A cysteine sat amid arginines, an isoleucine and glutamates on a helical face of the target, a DUF465 domain-containing protein from Phyllobacteriaceae. An 80-residue minibinder was varied against this protein, each swap being made on the parent, meaning the best design so far.

Target sequence: MAMASRADSAKLPPPLLVWREQSELDHLEDECQALKTRIASLRPHSHYRIELEARLRGLRSRQIRLECELRGRA

Starting binder: SLTPLQKEVLALLKMLEAIADKMSKASINRVANAFIRRLEGAEKSPLNDRILQKLKDLRKVKDKNQKREIRKIIEVVEGA

Co-folded model of the target and the binder:
Amino acid sequence: MAMASRADSAKLPPPLLVWREQSELDHLEDECQALKTRIASLRPHSHYRIELEARLRGLRSRQIRLECELRGRA
Amino acid sequence: SLTPLQKEVLALLKMLEAIADKMSKASINRVANAFIRRLEGAEKSPLNDRILQKLKDLRKVKDKNQKREIRKIIEVVEGA
């Protein structure tokens, strides 16, 4: 079956590396949304909420780096 | 002087500028959206707000002009 999409025009059904990196980006966004929901249910200024907010900021920074790496491979 | 976040944003903007010629507008906009999400969760500051607005505007610029617009954002951060 020769119907892989063109390498640089769209989301490739599989080259495995690109698909894996896109899957990681999708997973990171899901985790960020789950964290936002948990954070919204916590009391302001609690230690646990502060910890989750720091984790969310870290995941957002990782998203930028991974987007640059994935999209800059051309 | 720049906060640690602003230094990180600057470094990543320079990375984006360096590869922008090889990216489609859609790809540049995906990276811009990731910057926007990071900055929306950050401490409010006039510089962060200005960077955020310029990133939102970047998505509206024609693809041929986006690298230049990224350079302009870098200059805003470096001039702060």

All structures and outcomes here came from computational prediction, and none was measured in an assay.

The first variant, Val31→Glu in the binder's second helix, seemed to leave predicted affinity lower. Neither it nor the starting design could be placed reliably on the target, so contacts offered no explanation.

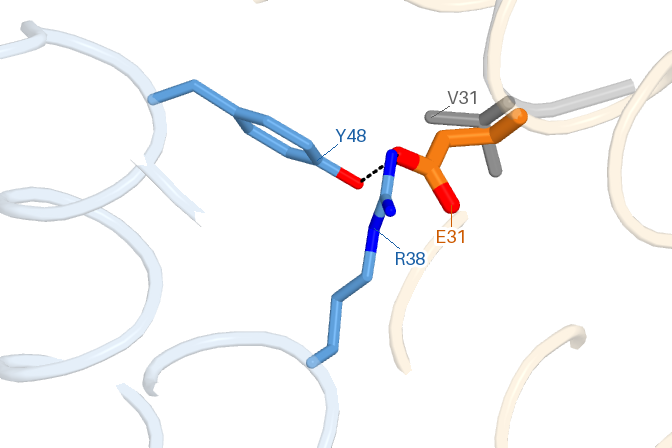
Val31→Glu with the old binder laid onto the new pose, showing the old side chain in gray, the new in orange, and target Arg38 and Tyr48 in blue. Throughout, dashed lines are the polar contacts of just the one model drawn; some don't hold up in repeat predictions, and the text doesn't count them.

Relative to the parent, Arg38→Ile in the same helix greatly strengthened the modelled association. A well-defined complex appeared, with Ile38 resting against target Arg60. The swap probably removed a positive charge repelled by this arginine-rich face, while supplying a nonpolar partner for the hydrocarbon stem of Arg60. This variant became the parent.

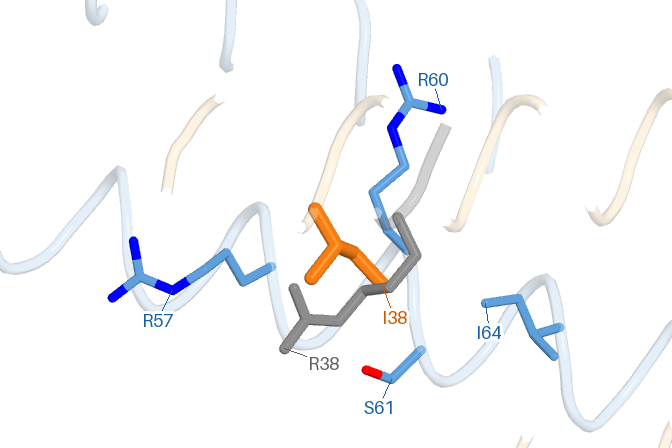
Arg38→Ile beside target Arg57, Arg60, Ser61 and Ile64.

Given Ser27→Arg, early in the second helix, the variant was expected to fall far short of the parent. The serine had hydrogen-bonded to target Glu67 and Arg71. Arginine formed a salt bridge with Glu67 but pressed its own positive charge against Arg71. Repulsion or bulk may have outweighed both that bridge and the new contacts from binder Ile38 to target Ser61 and from the binder's Gly41 backbone to target Arg57.

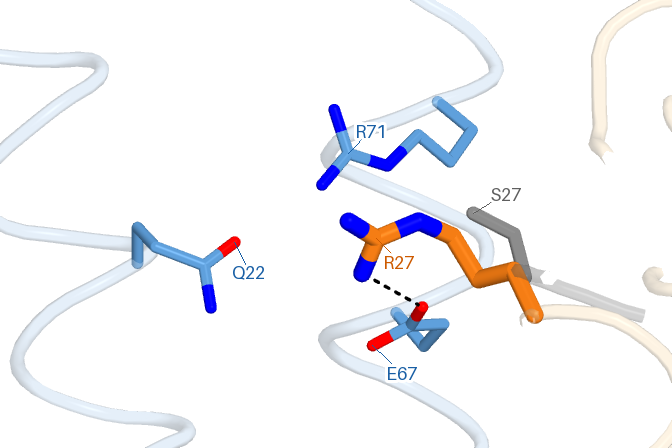
Ser27→Arg with target Gln22, Glu67 and Arg71.

With Leu16→Glu in the first helix, the binder's engagement was predicted to be severely impaired. Leucine had lain against target Cys68, and the variant had no dependable placement. Cysteine is fairly hydrophobic, so a carboxylate there would presumably shed water without finding a compensating charge.

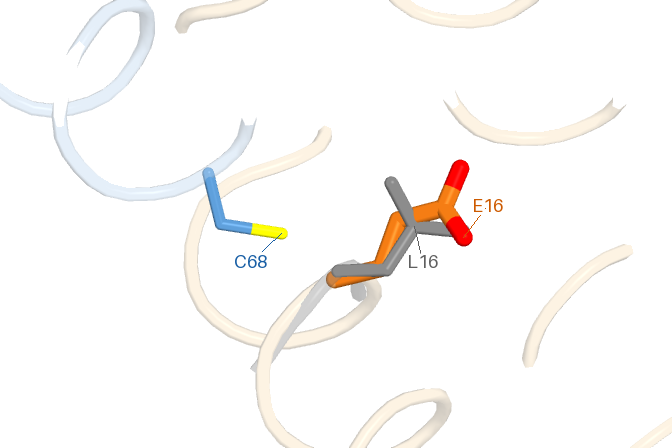
Leu16→Glu with target Cys68.

The computed effect of Ser27→Lys on binding was strongly detrimental. Where serine had bonded to target Glu67 and Arg71, lysine left the whole arrangement uncertain. As with arginine, a long, positive side chain seemed a poor fit for this spot.

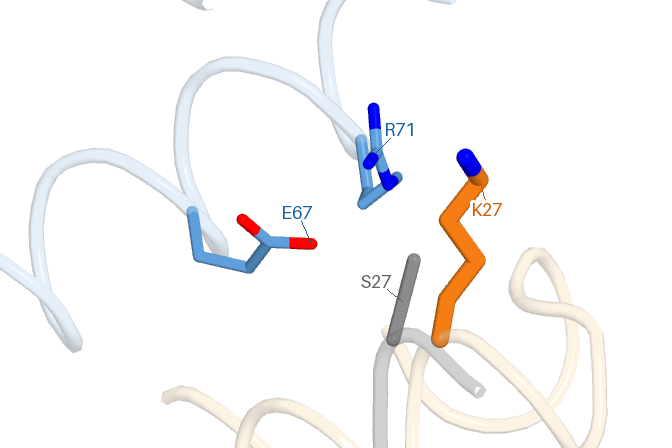
Ser27→Lys with target Glu67 and Arg71.

The calculations indicated that Glu8→Ile, in the first helix, heavily disfavored complex formation. Glutamate had hydrogen-bonded to target Ser61, and no clear binding mode survived its replacement. Isoleucine's side chain cannot make that bond, and losing a negative charge opposite so many arginines may have added to the cost.

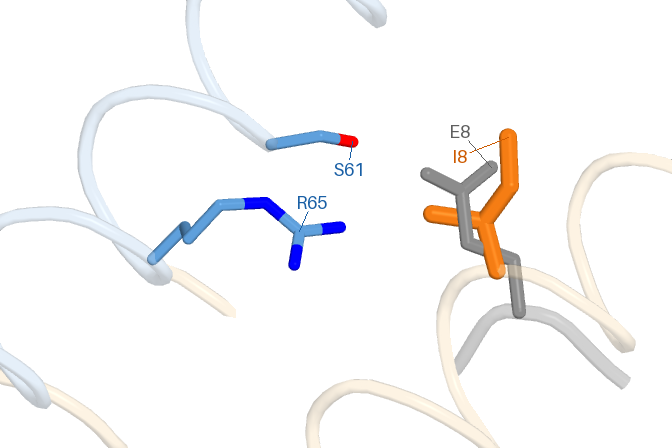
Glu8→Ile with target Ser61 and Arg65.

Arg30→Lys, in the second helix, appeared to lower predicted affinity. Arginine had formed a salt bridge with target Glu67 despite lying near target Arg71, whereas lysine hardly reached Glu67. Binder Ser27 also lost its hydrogen bond to Glu67, although binder Ile19 gained contact with Arg71. Since the charge was unchanged, arginine's reach and broad guanidinium group were probably what mattered.

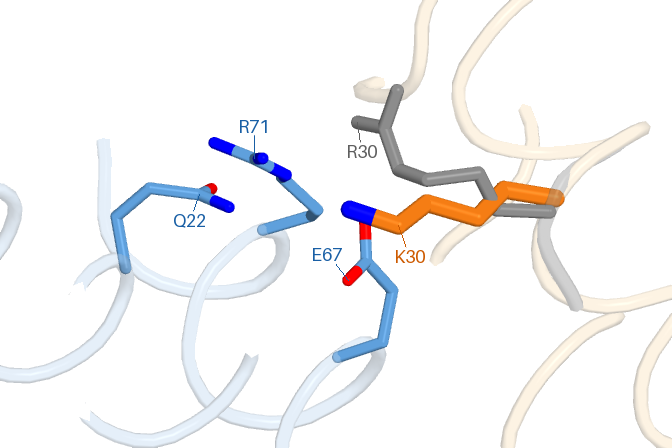
Arg30→Lys with target Gln22, Glu67 and Arg71.

Compared with the parent, Ile19→Met in the first helix did not appreciably alter the modelled association. Both side chains lay against target Cys68 and Gly72, and binder Met23 picked up a contact with Cys68. One hydrophobic residue apparently served as well as the other, and the parent kept isoleucine.

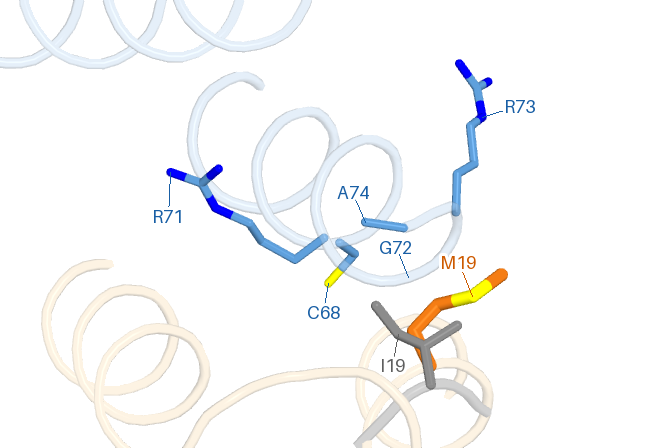
Ile19→Met with target Cys68, Arg71 and Gly72.

Carrying Leu12→Tyr in the first helix, the next variant was expected to bind far less well than the parent. Leucine had nestled among target Ser61, Ile64 and Arg65, while the tyrosine variant found no convincing position. The larger, rigid ring likely did not fit that space.

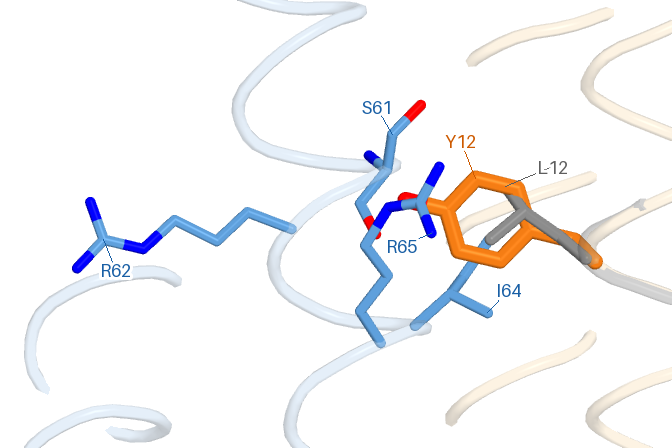
Leu12→Tyr laid onto the earlier design's pose, with target Ser61, Arg62, Ile64 and Arg65.

When the binder took on Val31→Tyr, its predicted engagement was badly impaired. In this parent, valine sat against target Ile64 and Glu67; with tyrosine, the docking became unreliable. Together with the earlier glutamate, this suggested that the position needed a compact, nonpolar side chain.

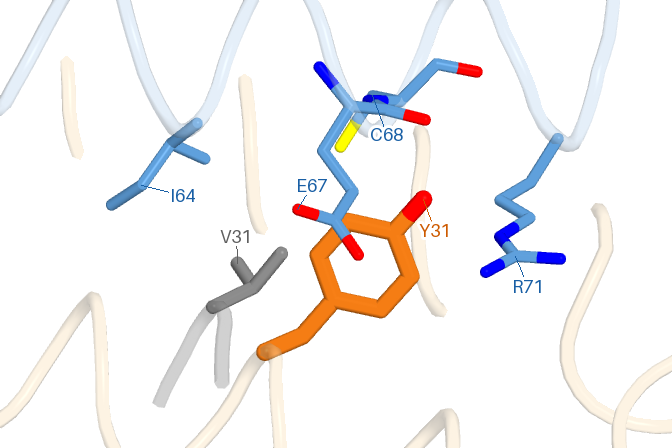
Val31→Tyr with target Ile64, Glu67, Cys68 and Arg71.

The effect of Ser27→Asn on computed binding was sharply negative. Asparagine only grazed target Glu67 and Arg71, the serine's hydrogen-bond partners. Because it is uncharged, repulsion could not explain every loss at this position, but all the replacements so far were larger than serine.

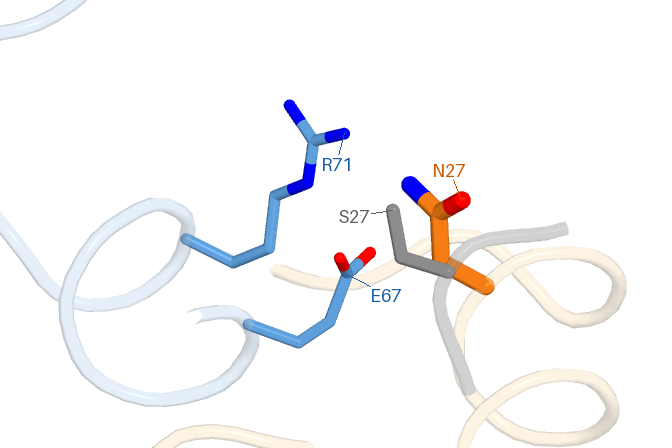
Ser27→Asn with target Glu67 and Arg71.

By the calculations, Ile38→Val strongly disfavored complex formation. Isoleucine had leaned on target Arg60, and trimming a single carbon left the complex poorly defined. Removing the original arginine's charge was therefore apparently not enough, and the side chain probably had to fill the space as well.

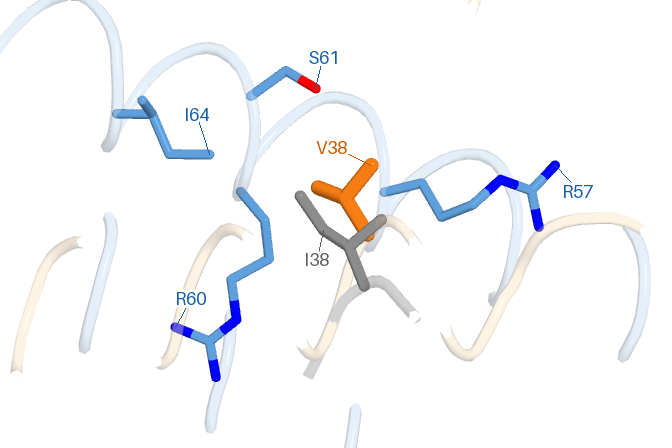
Ile38→Val with target Arg57, Arg60, Ser61 and Ile64.

Gly41→Thr, late in the second helix, seemed to leave predicted affinity higher. Glycine had scarcely met target Arg57, whereas threonine hydrogen-bonded to it through both backbone and side chain. A small hydroxyl-bearing residue can accept a bond from arginine, which plausibly anchored this end of the helix. Thr41 joined Ile38 in the new parent.

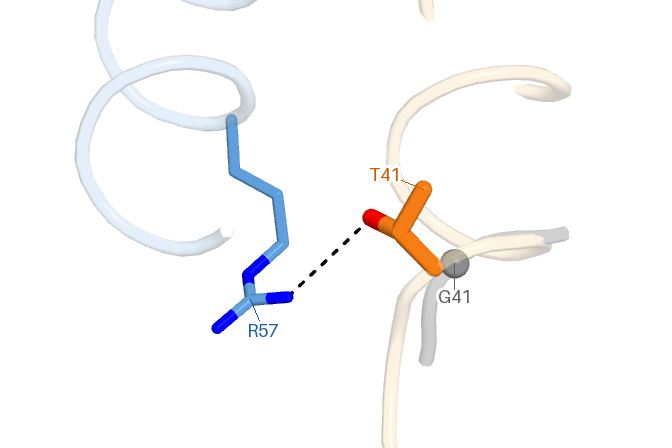
Gly41→Thr with target Arg57.

Relative to that parent, Arg37→Asp in the second helix strengthened the modelled association. Arginine had lain against target Arg60, positive beside positive. Aspartate instead formed salt bridges with target Lys36 and Arg60, while binder Ala34 gained contact with Arg60 and binder Thr41 with target Glu53. Turning repulsion into attraction was the likely benefit, and the swap was carried forward.

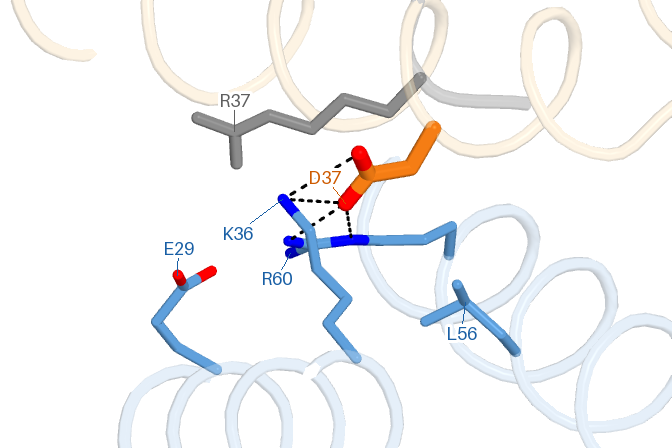
Arg37→Asp with target Glu29, Lys36, Leu56 and Arg60.

Given Ala34→Arg, midway along the second helix, the variant was expected to roughly equal the parent in binding. Alanine had touched target Arg60 and Ile64. Arginine kept those contacts, reached target Gln63 and formed a salt bridge with target Glu67, but brought its charge near Arg60. Elsewhere, binder Met15 met target Cys68 and binder Ser27 lost its bond to Glu67. Gains and losses may have cancelled, and alanine stayed.

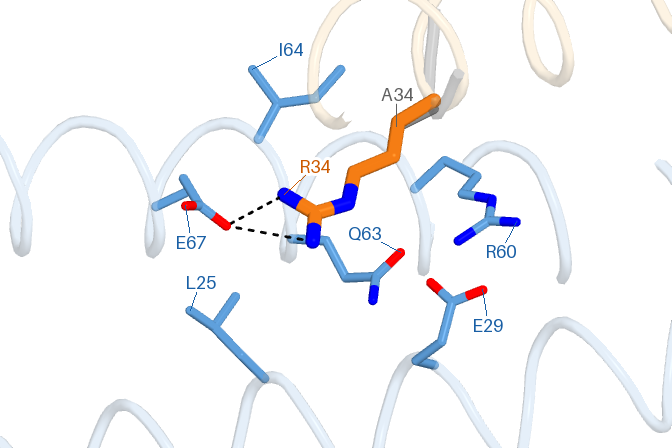
Ala34→Arg with target Arg60, Gln63, Ile64 and Glu67.

With Ile19→Ala, engagement was predicted to be preserved. Alanine still touched target Cys68 but no longer Gly72. Binder Met15 and Met23 gained contacts with target Glu69 and Cys68 respectively, while binder Leu5 parted from target Arg57. Either the neighbors compensated or bulk here contributed little. The parent was unchanged.

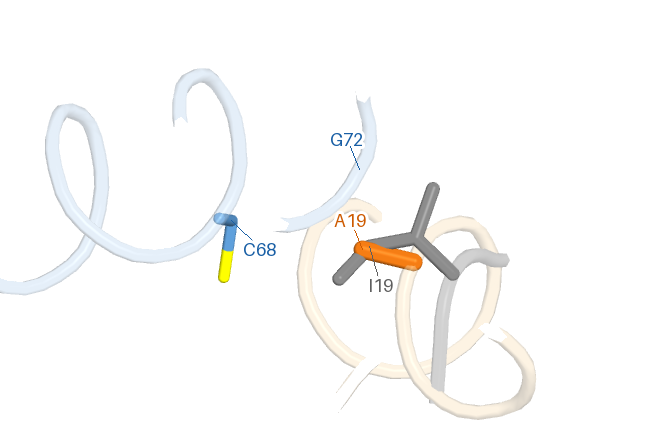
Ile19→Ala with target Cys68 and Gly72.

The computed effect of Met15→Ile, in the first helix, was neutral. Methionine had rested on target Arg65, and isoleucine rested on target Cys68 instead. This looked like an even trade of packing partners, and it was not kept.

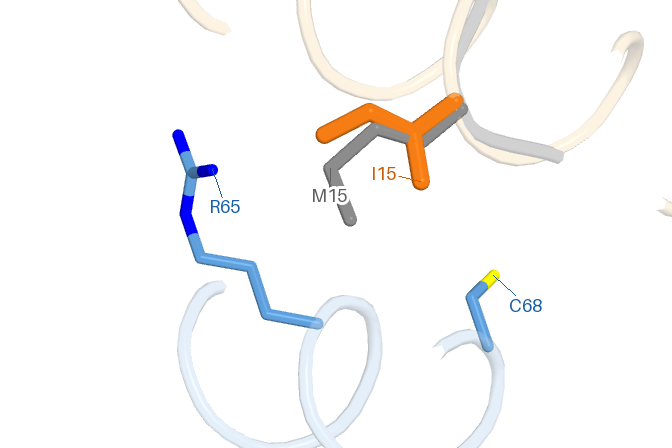
Met15→Ile with target Arg65 and Cys68.

The calculations indicated that Ser27→Ala was about neutral toward complex formation. Alanine gave up the hydrogen bonds to target Glu67 and Arg71 and merely brushed those residues, while binder Met15 gained contact with target Cys68. Smallness thus seemed more important than the hydroxyl, although alanine was tested on a later parent than the larger residues were. Serine remained.

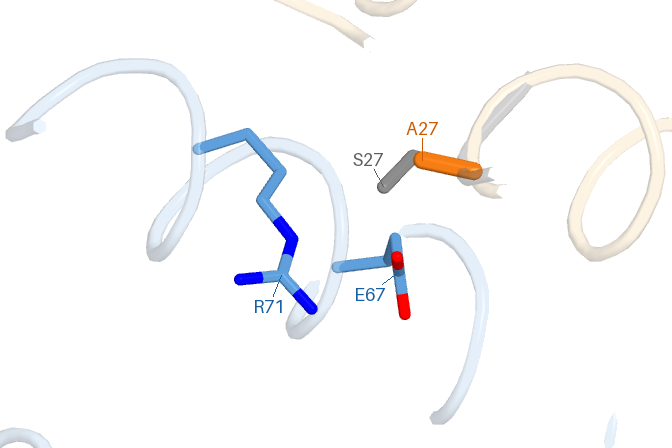
Ser27→Ala with target Glu67 and Arg71.

The best design overall was Arg37→Asp/Arg38→Ile/Gly41→Thr, which had a confidently modelled interface and was predicted to bind far better than the start.

Final binder: SLTPLQKEVLALLKMLEAIADKMSKASINRVANAFIDILETAEKSPLNDRILQKLKDLRKVKDKNQKREIRKIIEVVEGA

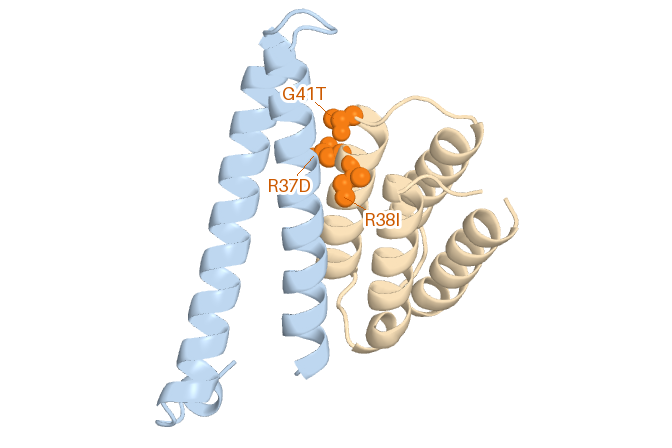
The final complex, with the target pale blue, the binder pale orange, and the side chains of Arg37→Asp/Arg38→Ile/Gly41→Thr as orange spheres.

The predictions favored a binder whose second helix complemented the target's positive patch of Lys36, Arg57 and Arg60, with aspartate at binder position 37, isoleucine at 38 and a hydrogen-bonding threonine at 41. They also favored keeping the binder's aliphatic Leu12, Leu16 and Val31 over target Ile64 and Cys68. Around that core, they preferred binder Arg30 paired with target Glu67, binder Glu8, which formed a salt bridge with target Arg65 in the final model, and a small serine or alanine at 27. Binder positions 15, 19 and 34 tolerated the swaps tried, without benefit.

The choices to avoid in the binder, by these predictions, were arginine at 37 or 38, the shorter valine at 38, glutamate at 16 or 31, tyrosine at 12 or 31, isoleucine at 8, lysine at 30, and larger side chains at 27.